User: The target is a putative pre-16S rRNA nuclease from Bacteria candidate phyla: MRILSIDWGEKRIGLALSEGSFAEPYGVVSSFEELHQVVKKEGVDQVLLGLPEGKHEKQVRELSKRIKKELKIPVRLRSEVLTTQQALEKAIESGKSKKARRTLDALSAATLLQEYLDERERVRRPPRTT

The starting binder is a nanobody: QLQLVESGGGLVQAGGSMRLSCAASGSISDYVMGWHRQAPGKQRELVAAILNPHGAADDSVKGRFTISRDNTKNTVYLQMNSLKVEDTAVYYCARWPTRPGENDYWGQGTQVTVSS

The predicted pose of the binder on its target:
Amino acid sequence: MRILSIDWGEKRIGLALSEGSFAEPYGVVSSFEELHQVVKKEGVDQVLLGLPEGKHEKQVRELSKRIKKELKIPVRLRSEVLTTQQALEKAIESGKSKKARRTLDALSAATLLQEYLDERERVRRPPRTT
Amino acid sequence: QLQLVESGGGLVQAGGSMRLSCAASGSISDYVMGWHRQAPGKQRELVAAILNPHGAADDSVKGRFTISRDNTKNTVYLQMNSLKVEDTAVYYCARWPTRPGENDYWGQGTQVTVSS
């Protein structure tokens, strides 16, 4: 099962991918059309979509509906940890180039996916220290 | 006042490997940590960043450089493989702020020199 995580932003959409228990930063896309191509190319079975508190929440929920309808893929919404979100936002704002910002966007998506995978693993079996 | 101290730099032949360490005097667990570099006459650029447990590297060094951390030692690492002459730079460790008004913190840097 391939899970694609999405950290949505107005200009950039950060992506990470997993087939198992480890999330890999994937990259960044700029539009729904590009997102569609990634889903198709990688054979994505499920989407994990980050749900920010406050600003953009409505836009993210609309994206969830669009993915379900147009791509016909299940979407799970996951709230982002506030401290983690603030750290990533500050790091992204301090990025000096498009390359630096893309690196941080992909990292954000991977962090979201990994928190989900680790939580799922704890529910199914005893925690393992890594 | 948080202190970041880099170590592990030096002279290495092209194609070689080197591991940098960044020891923090305080907790780094909930922070984005990064390695930056500044080559002579160039602006400082992000090389890799980590937010527990995942790191990502800039595309120019992806597949060659790996960032990692050990939260029990408050230490961040940069493993550099297949080094090239263009990797020659001063390498800086940094911690990004998480709260309004909080500053970033930077180490003093460690020189990496890759000879052909």

Where do they meet?

Advisor: Mostly on the target's helices, where A87, L88, A91 and L104 offer a nonpolar surface, with polar T84, K99 and Q114 also taking part. Numbering runs sequentially along each chain. All structures and outcomes here are computational estimates, not measurements.

User: What does the binder mutation L51W do?

Advisor: L51, in CDR2, rests against target T84, L88 and T111. Predicted binding is about unchanged, so the start remains the current lead. Tryptophan trades T111 for A87, while hydrogen bonds to target Q114 and S94 disappear elsewhere.

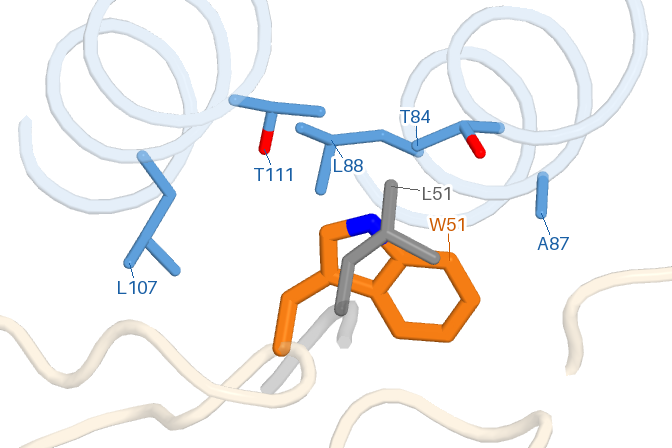
L51W near T84, A87 and L88, with the old side chain gray, the new one orange and target residues blue. Throughout, dashed lines are the polar contacts of just the one model drawn; the description keeps to bonds found in a majority of the models.

User: And H54V/T98L?

Advisor: H54 in CDR2 touches target F22 and A110 and hydrogen-bonds to Q114 and the A23 backbone; T98 in CDR3 touches A87. The modelled interface improves greatly, making this the current lead. V54 meets target L107, A110 and Q114, while L98 keeps A87. Nonpolar packing may outweigh the lost hydrogen bonds, though neither mutation can be credited alone.

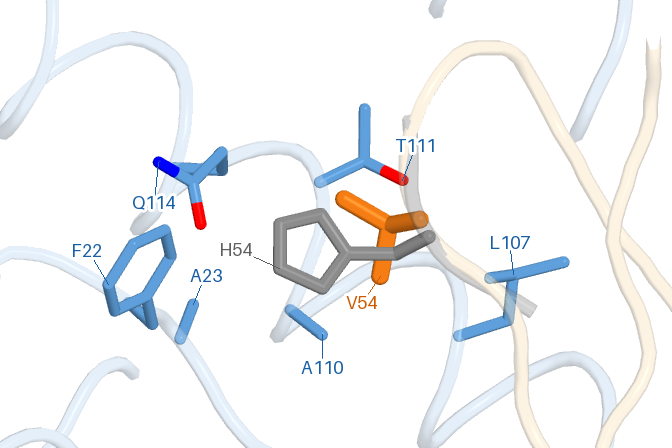
H54V beside target A23, L107, A110 and Q114.

User: What about V54Y/D58Q?

Advisor: V54 has those new contacts, and D58 in CDR2 forms a salt bridge with target K99. This mutant is expected to be a far weaker binder than the current lead. It has no reliable pose, so crowding by tyrosine and loss of the charge pair are only possible explanations.

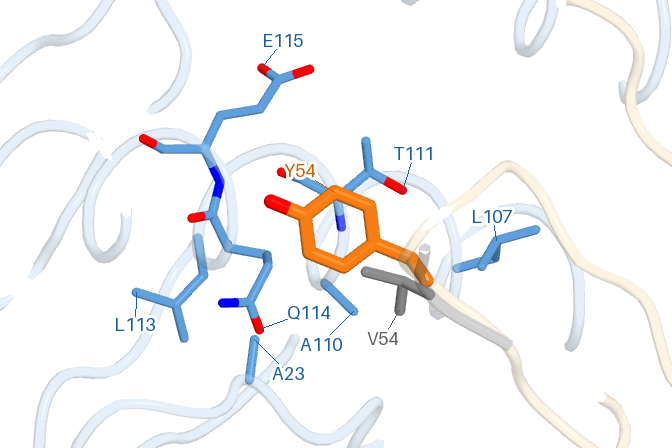
V54Y laid onto the earlier design's pose, near target L107, A110 and Q114.

User: How does W96L fare?

Advisor: W96 in CDR3 lies against target A91 and hydrogen-bonds to its backbone and to S94. The mutant roughly matches the current lead in silico and is not kept. Leucine retains only the A91 packing, suggesting those hydrogen bonds add little.

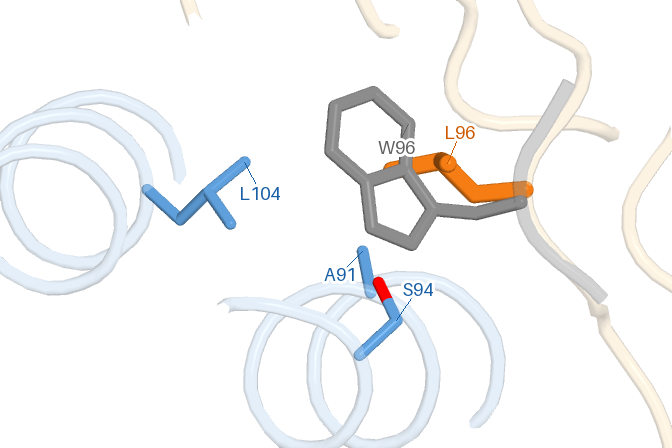
W96L with target A91, S94 and L104.

User: And P97W, next door?

Advisor: P97 only grazes target K90. The mutation is predicted to destabilize the complex severely. No dependable pose emerges; perhaps proline's rigid ring shapes CDR3, or tryptophan lacks room.

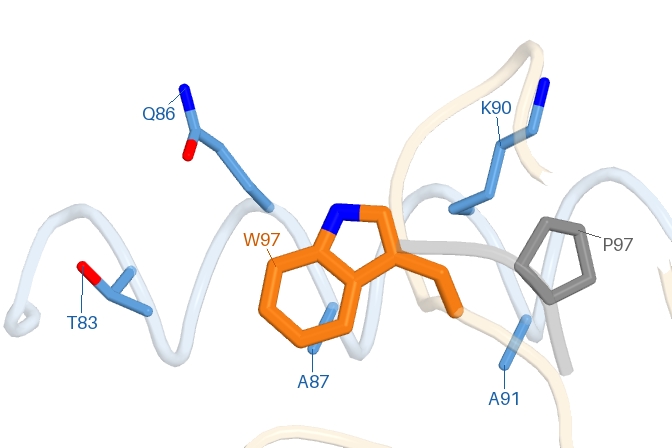
P97W overlaid on the earlier design's pose, near target Q86, A87 and K90.

User: What happens with W96T?

Advisor: The tryptophan again starts out touching target A91 and S94. Threonine is predicted to strengthen binding, and this mutant becomes the current lead. It simply contacts A91, as leucine does, so contacts don't explain the gain; a small polar side chain may fit more easily.

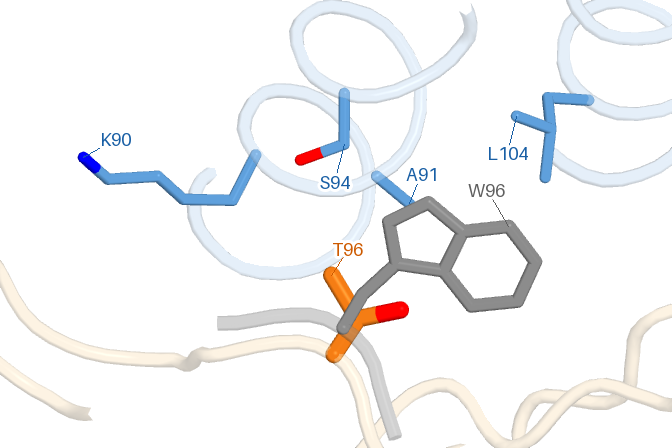
W96T beside target A91 and S94.

User: Then T96I?

Advisor: T96 touches only target A91. The mutant underperforms the current lead in silico. Isoleucine keeps that contact, but binder V32 loses target A87 and A91, so the larger branched side chain may disturb neighboring packing.

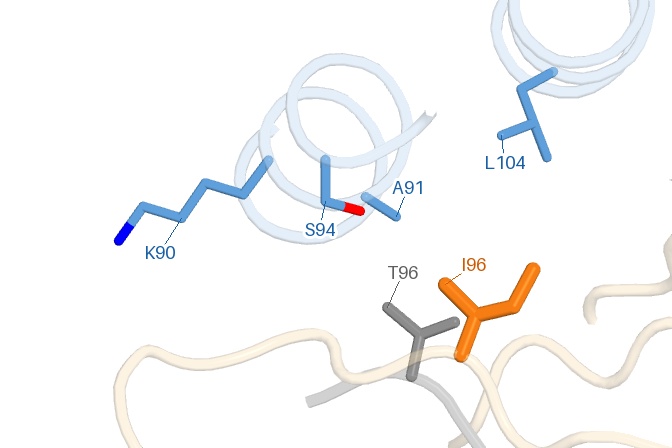
T96I near target K90, A91 and S94.

User: What does L51Q do?

Advisor: In the current lead, L51 sits against target T84 and L88. With glutamine, the modelled interface deteriorates. It keeps L88 and exchanges T84 for L107, and its polar amide probably suits those two leucines poorly.

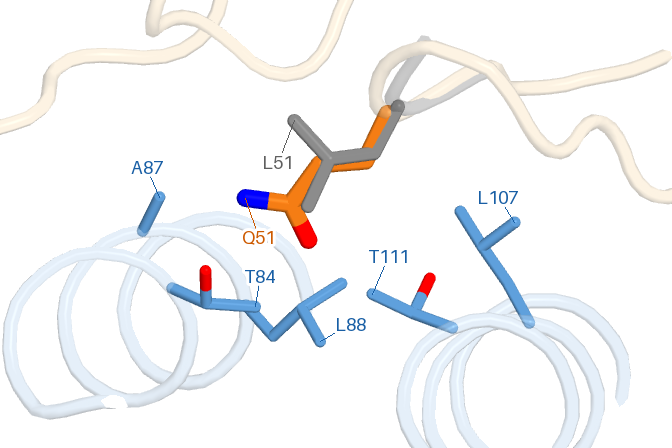
L51Q among target T84, L88 and L107.

User: How about V54M?

Advisor: V54 nestles against target L107, A110 and Q114. The mutation is predicted to weaken binding. Methionine reaches A23 and T111 but gives up L107, suggesting that a compact side chain fits better than a long, flexible one.

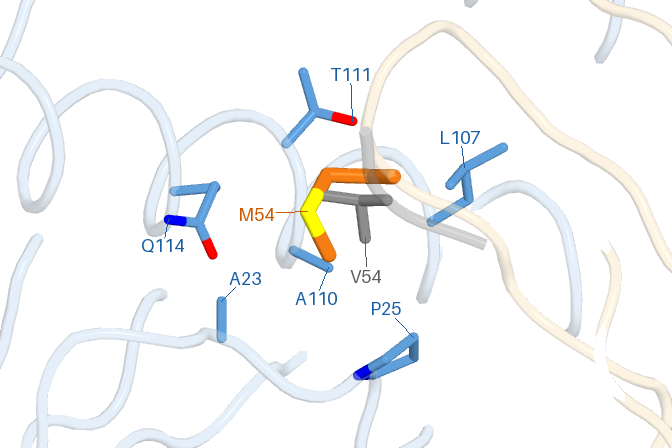
V54M with target A23, L107, A110 and T111.

User: And L51Y?

Advisor: This replaces the leucine on target T84 and L88. The modelled interface holds about level, and the current lead stays. Tyrosine keeps both contacts, adds A87 and T111, and hydrogen-bonds to T84. As with tryptophan, a large ring seems tolerated without bringing an advantage.

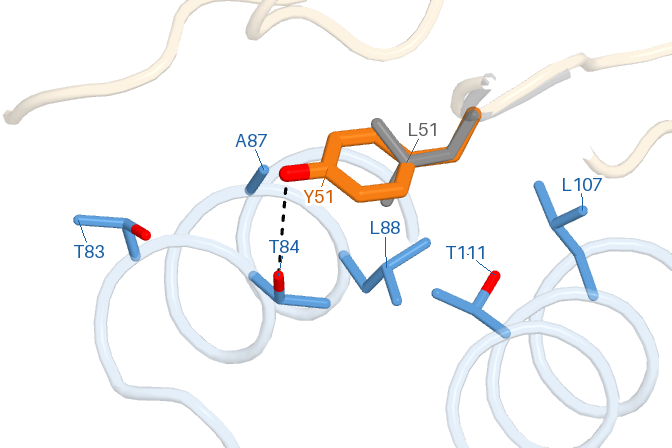
L51Y beside target T84, A87, L88 and T111.

User: What about L51T/T96I together?

Advisor: L51 contacts target T84 and L88, and T96 contacts A91. A weaker binder is expected. T51 touches T84 and L107 and hydrogen-bonds to T111, but leaves L88, while I96 scarcely reaches A91. Binder V32 again loses target A87 and A91. T96I underperforms by itself, so the share due to L51T is unclear.

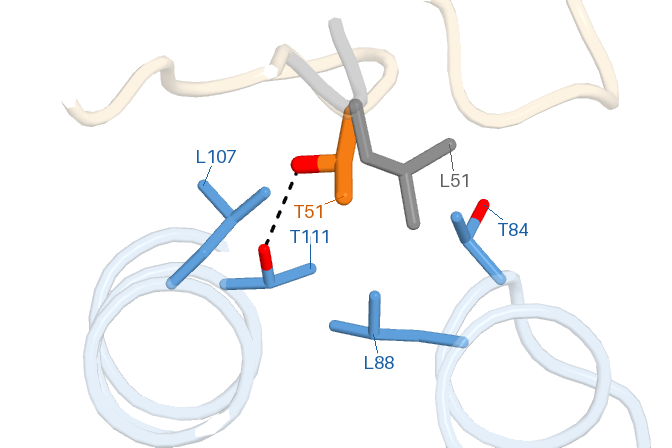
L51T near target T84, L88, L107 and T111.

User: How does V32Y/L51H compare?

Advisor: V32 in CDR1 covers target A87, L88 and A91, while L51 covers T84 and L88. The modelled interface deteriorates sharply. Y32 adds target L107, but H51 merely brushes L107 and T111, and binder L98 loses A87. Tyrosine's bulk, histidine's polarity or both could be responsible.

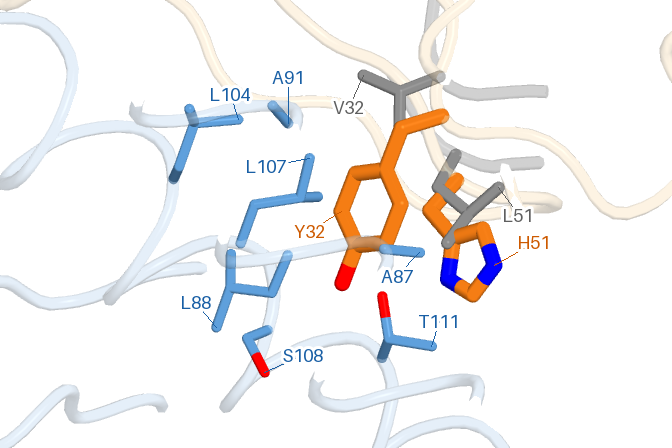
V32Y/L51H with target A87, L88, A91 and L107.

User: And V54T/P100Q?

Advisor: V54 touches target L107, A110 and Q114, and P100 in CDR3 just skims target K90. This mutant underperforms by a wide margin in silico, with no trustworthy pose to interpret. Threonine may bring unwelcome polarity, or replacing proline may loosen the loop.

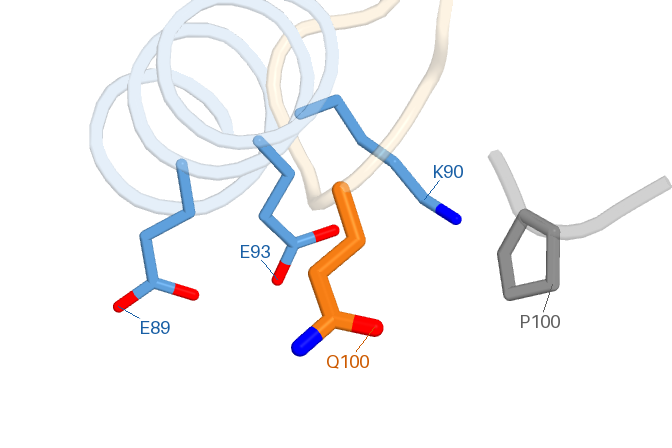
P100Q placed on the earlier design's pose, near target E89, K90 and E93.

User: What does P53K do?

Advisor: P53 in CDR2 leans on target Q114. The mutation is predicted to stabilize the complex and joins the current lead. Lysine keeps Q114 and forms a salt bridge with target D118, while binder V54 gains T111. The new charge pair is the likely reason.

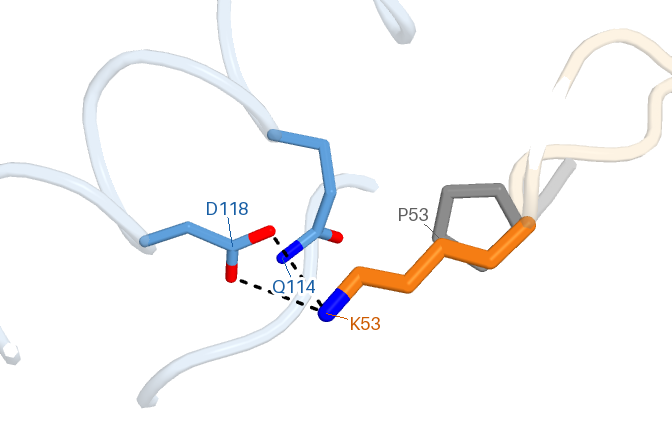
P53K beside target Q114 and D118.

User: And G55T?

Advisor: G55 in CDR2 makes only glancing contact with target P25 and L107. The mutant is expected to be a weaker binder than the current lead. Threonine touches them no better, binder V32 loses target L88, and binder K62 loses hydrogen bonds to the backbone of target P25 and Y26. Glycine may permit a loop shape that threonine strains.

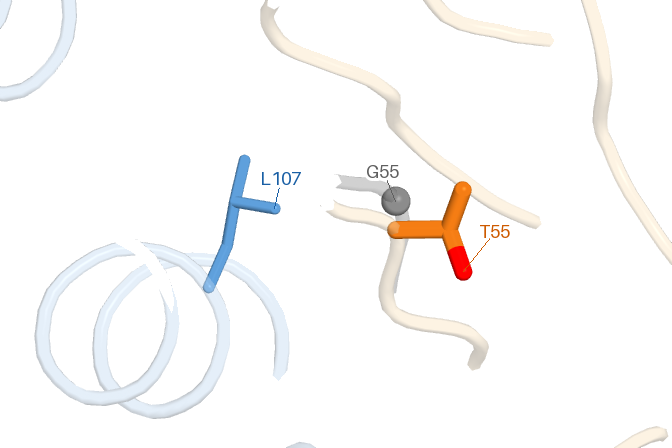
G55T next to target L107.

User: Which design is best overall?

Advisor: The one carrying P53K/H54V/W96T/T98L, which has a confidently modelled interface and is expected to be a far stronger binder than the start.

Its sequence is: QLQLVESGGGLVQAGGSMRLSCAASGSISDYVMGWHRQAPGKQRELVAAILNKVGAADDSVKGRFTISRDNTKNTVYLQMNSLKVEDTAVYYCARTPLRPGENDYWGQGTQVTVSS

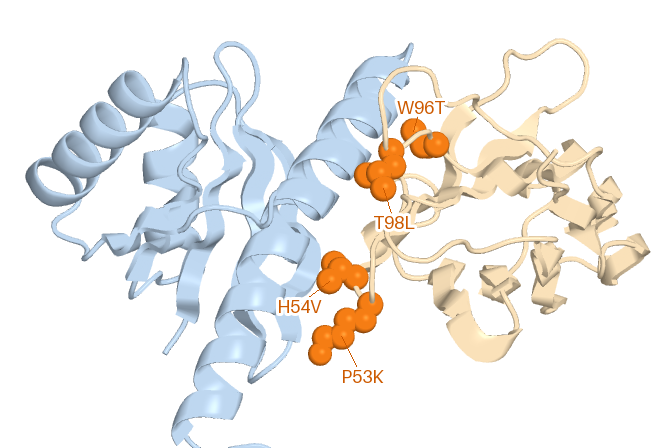
The final complex, with the target pale blue, the binder pale orange and side chains that differ from the start as orange spheres.

User: So what does this target want from a binder?

Advisor: The predictions favor nonpolar packing on its helices: binder V32 and L51 around target A87 and L88, compact V54 against L107 and A110, and L98 on Q86 and A87. Position 51 also accepts tyrosine or tryptophan, while position 96 does best with small, polar threonine. In the framework, L46 covers target A100, T103 and L104, and K62 hydrogen-bonds to the target's backbone. Complementary charges complete the site, with binder K53 facing target D118, and binder E45 and D58 facing target K99.

They disfavor glutamine at binder position 51, methionine at 54, threonine at 55, isoleucine at 96 and tryptophan at 97. The double mutants also suggest caution with bulk at 32 or 54 and with replacing D58 or P100, though those effects are not isolated.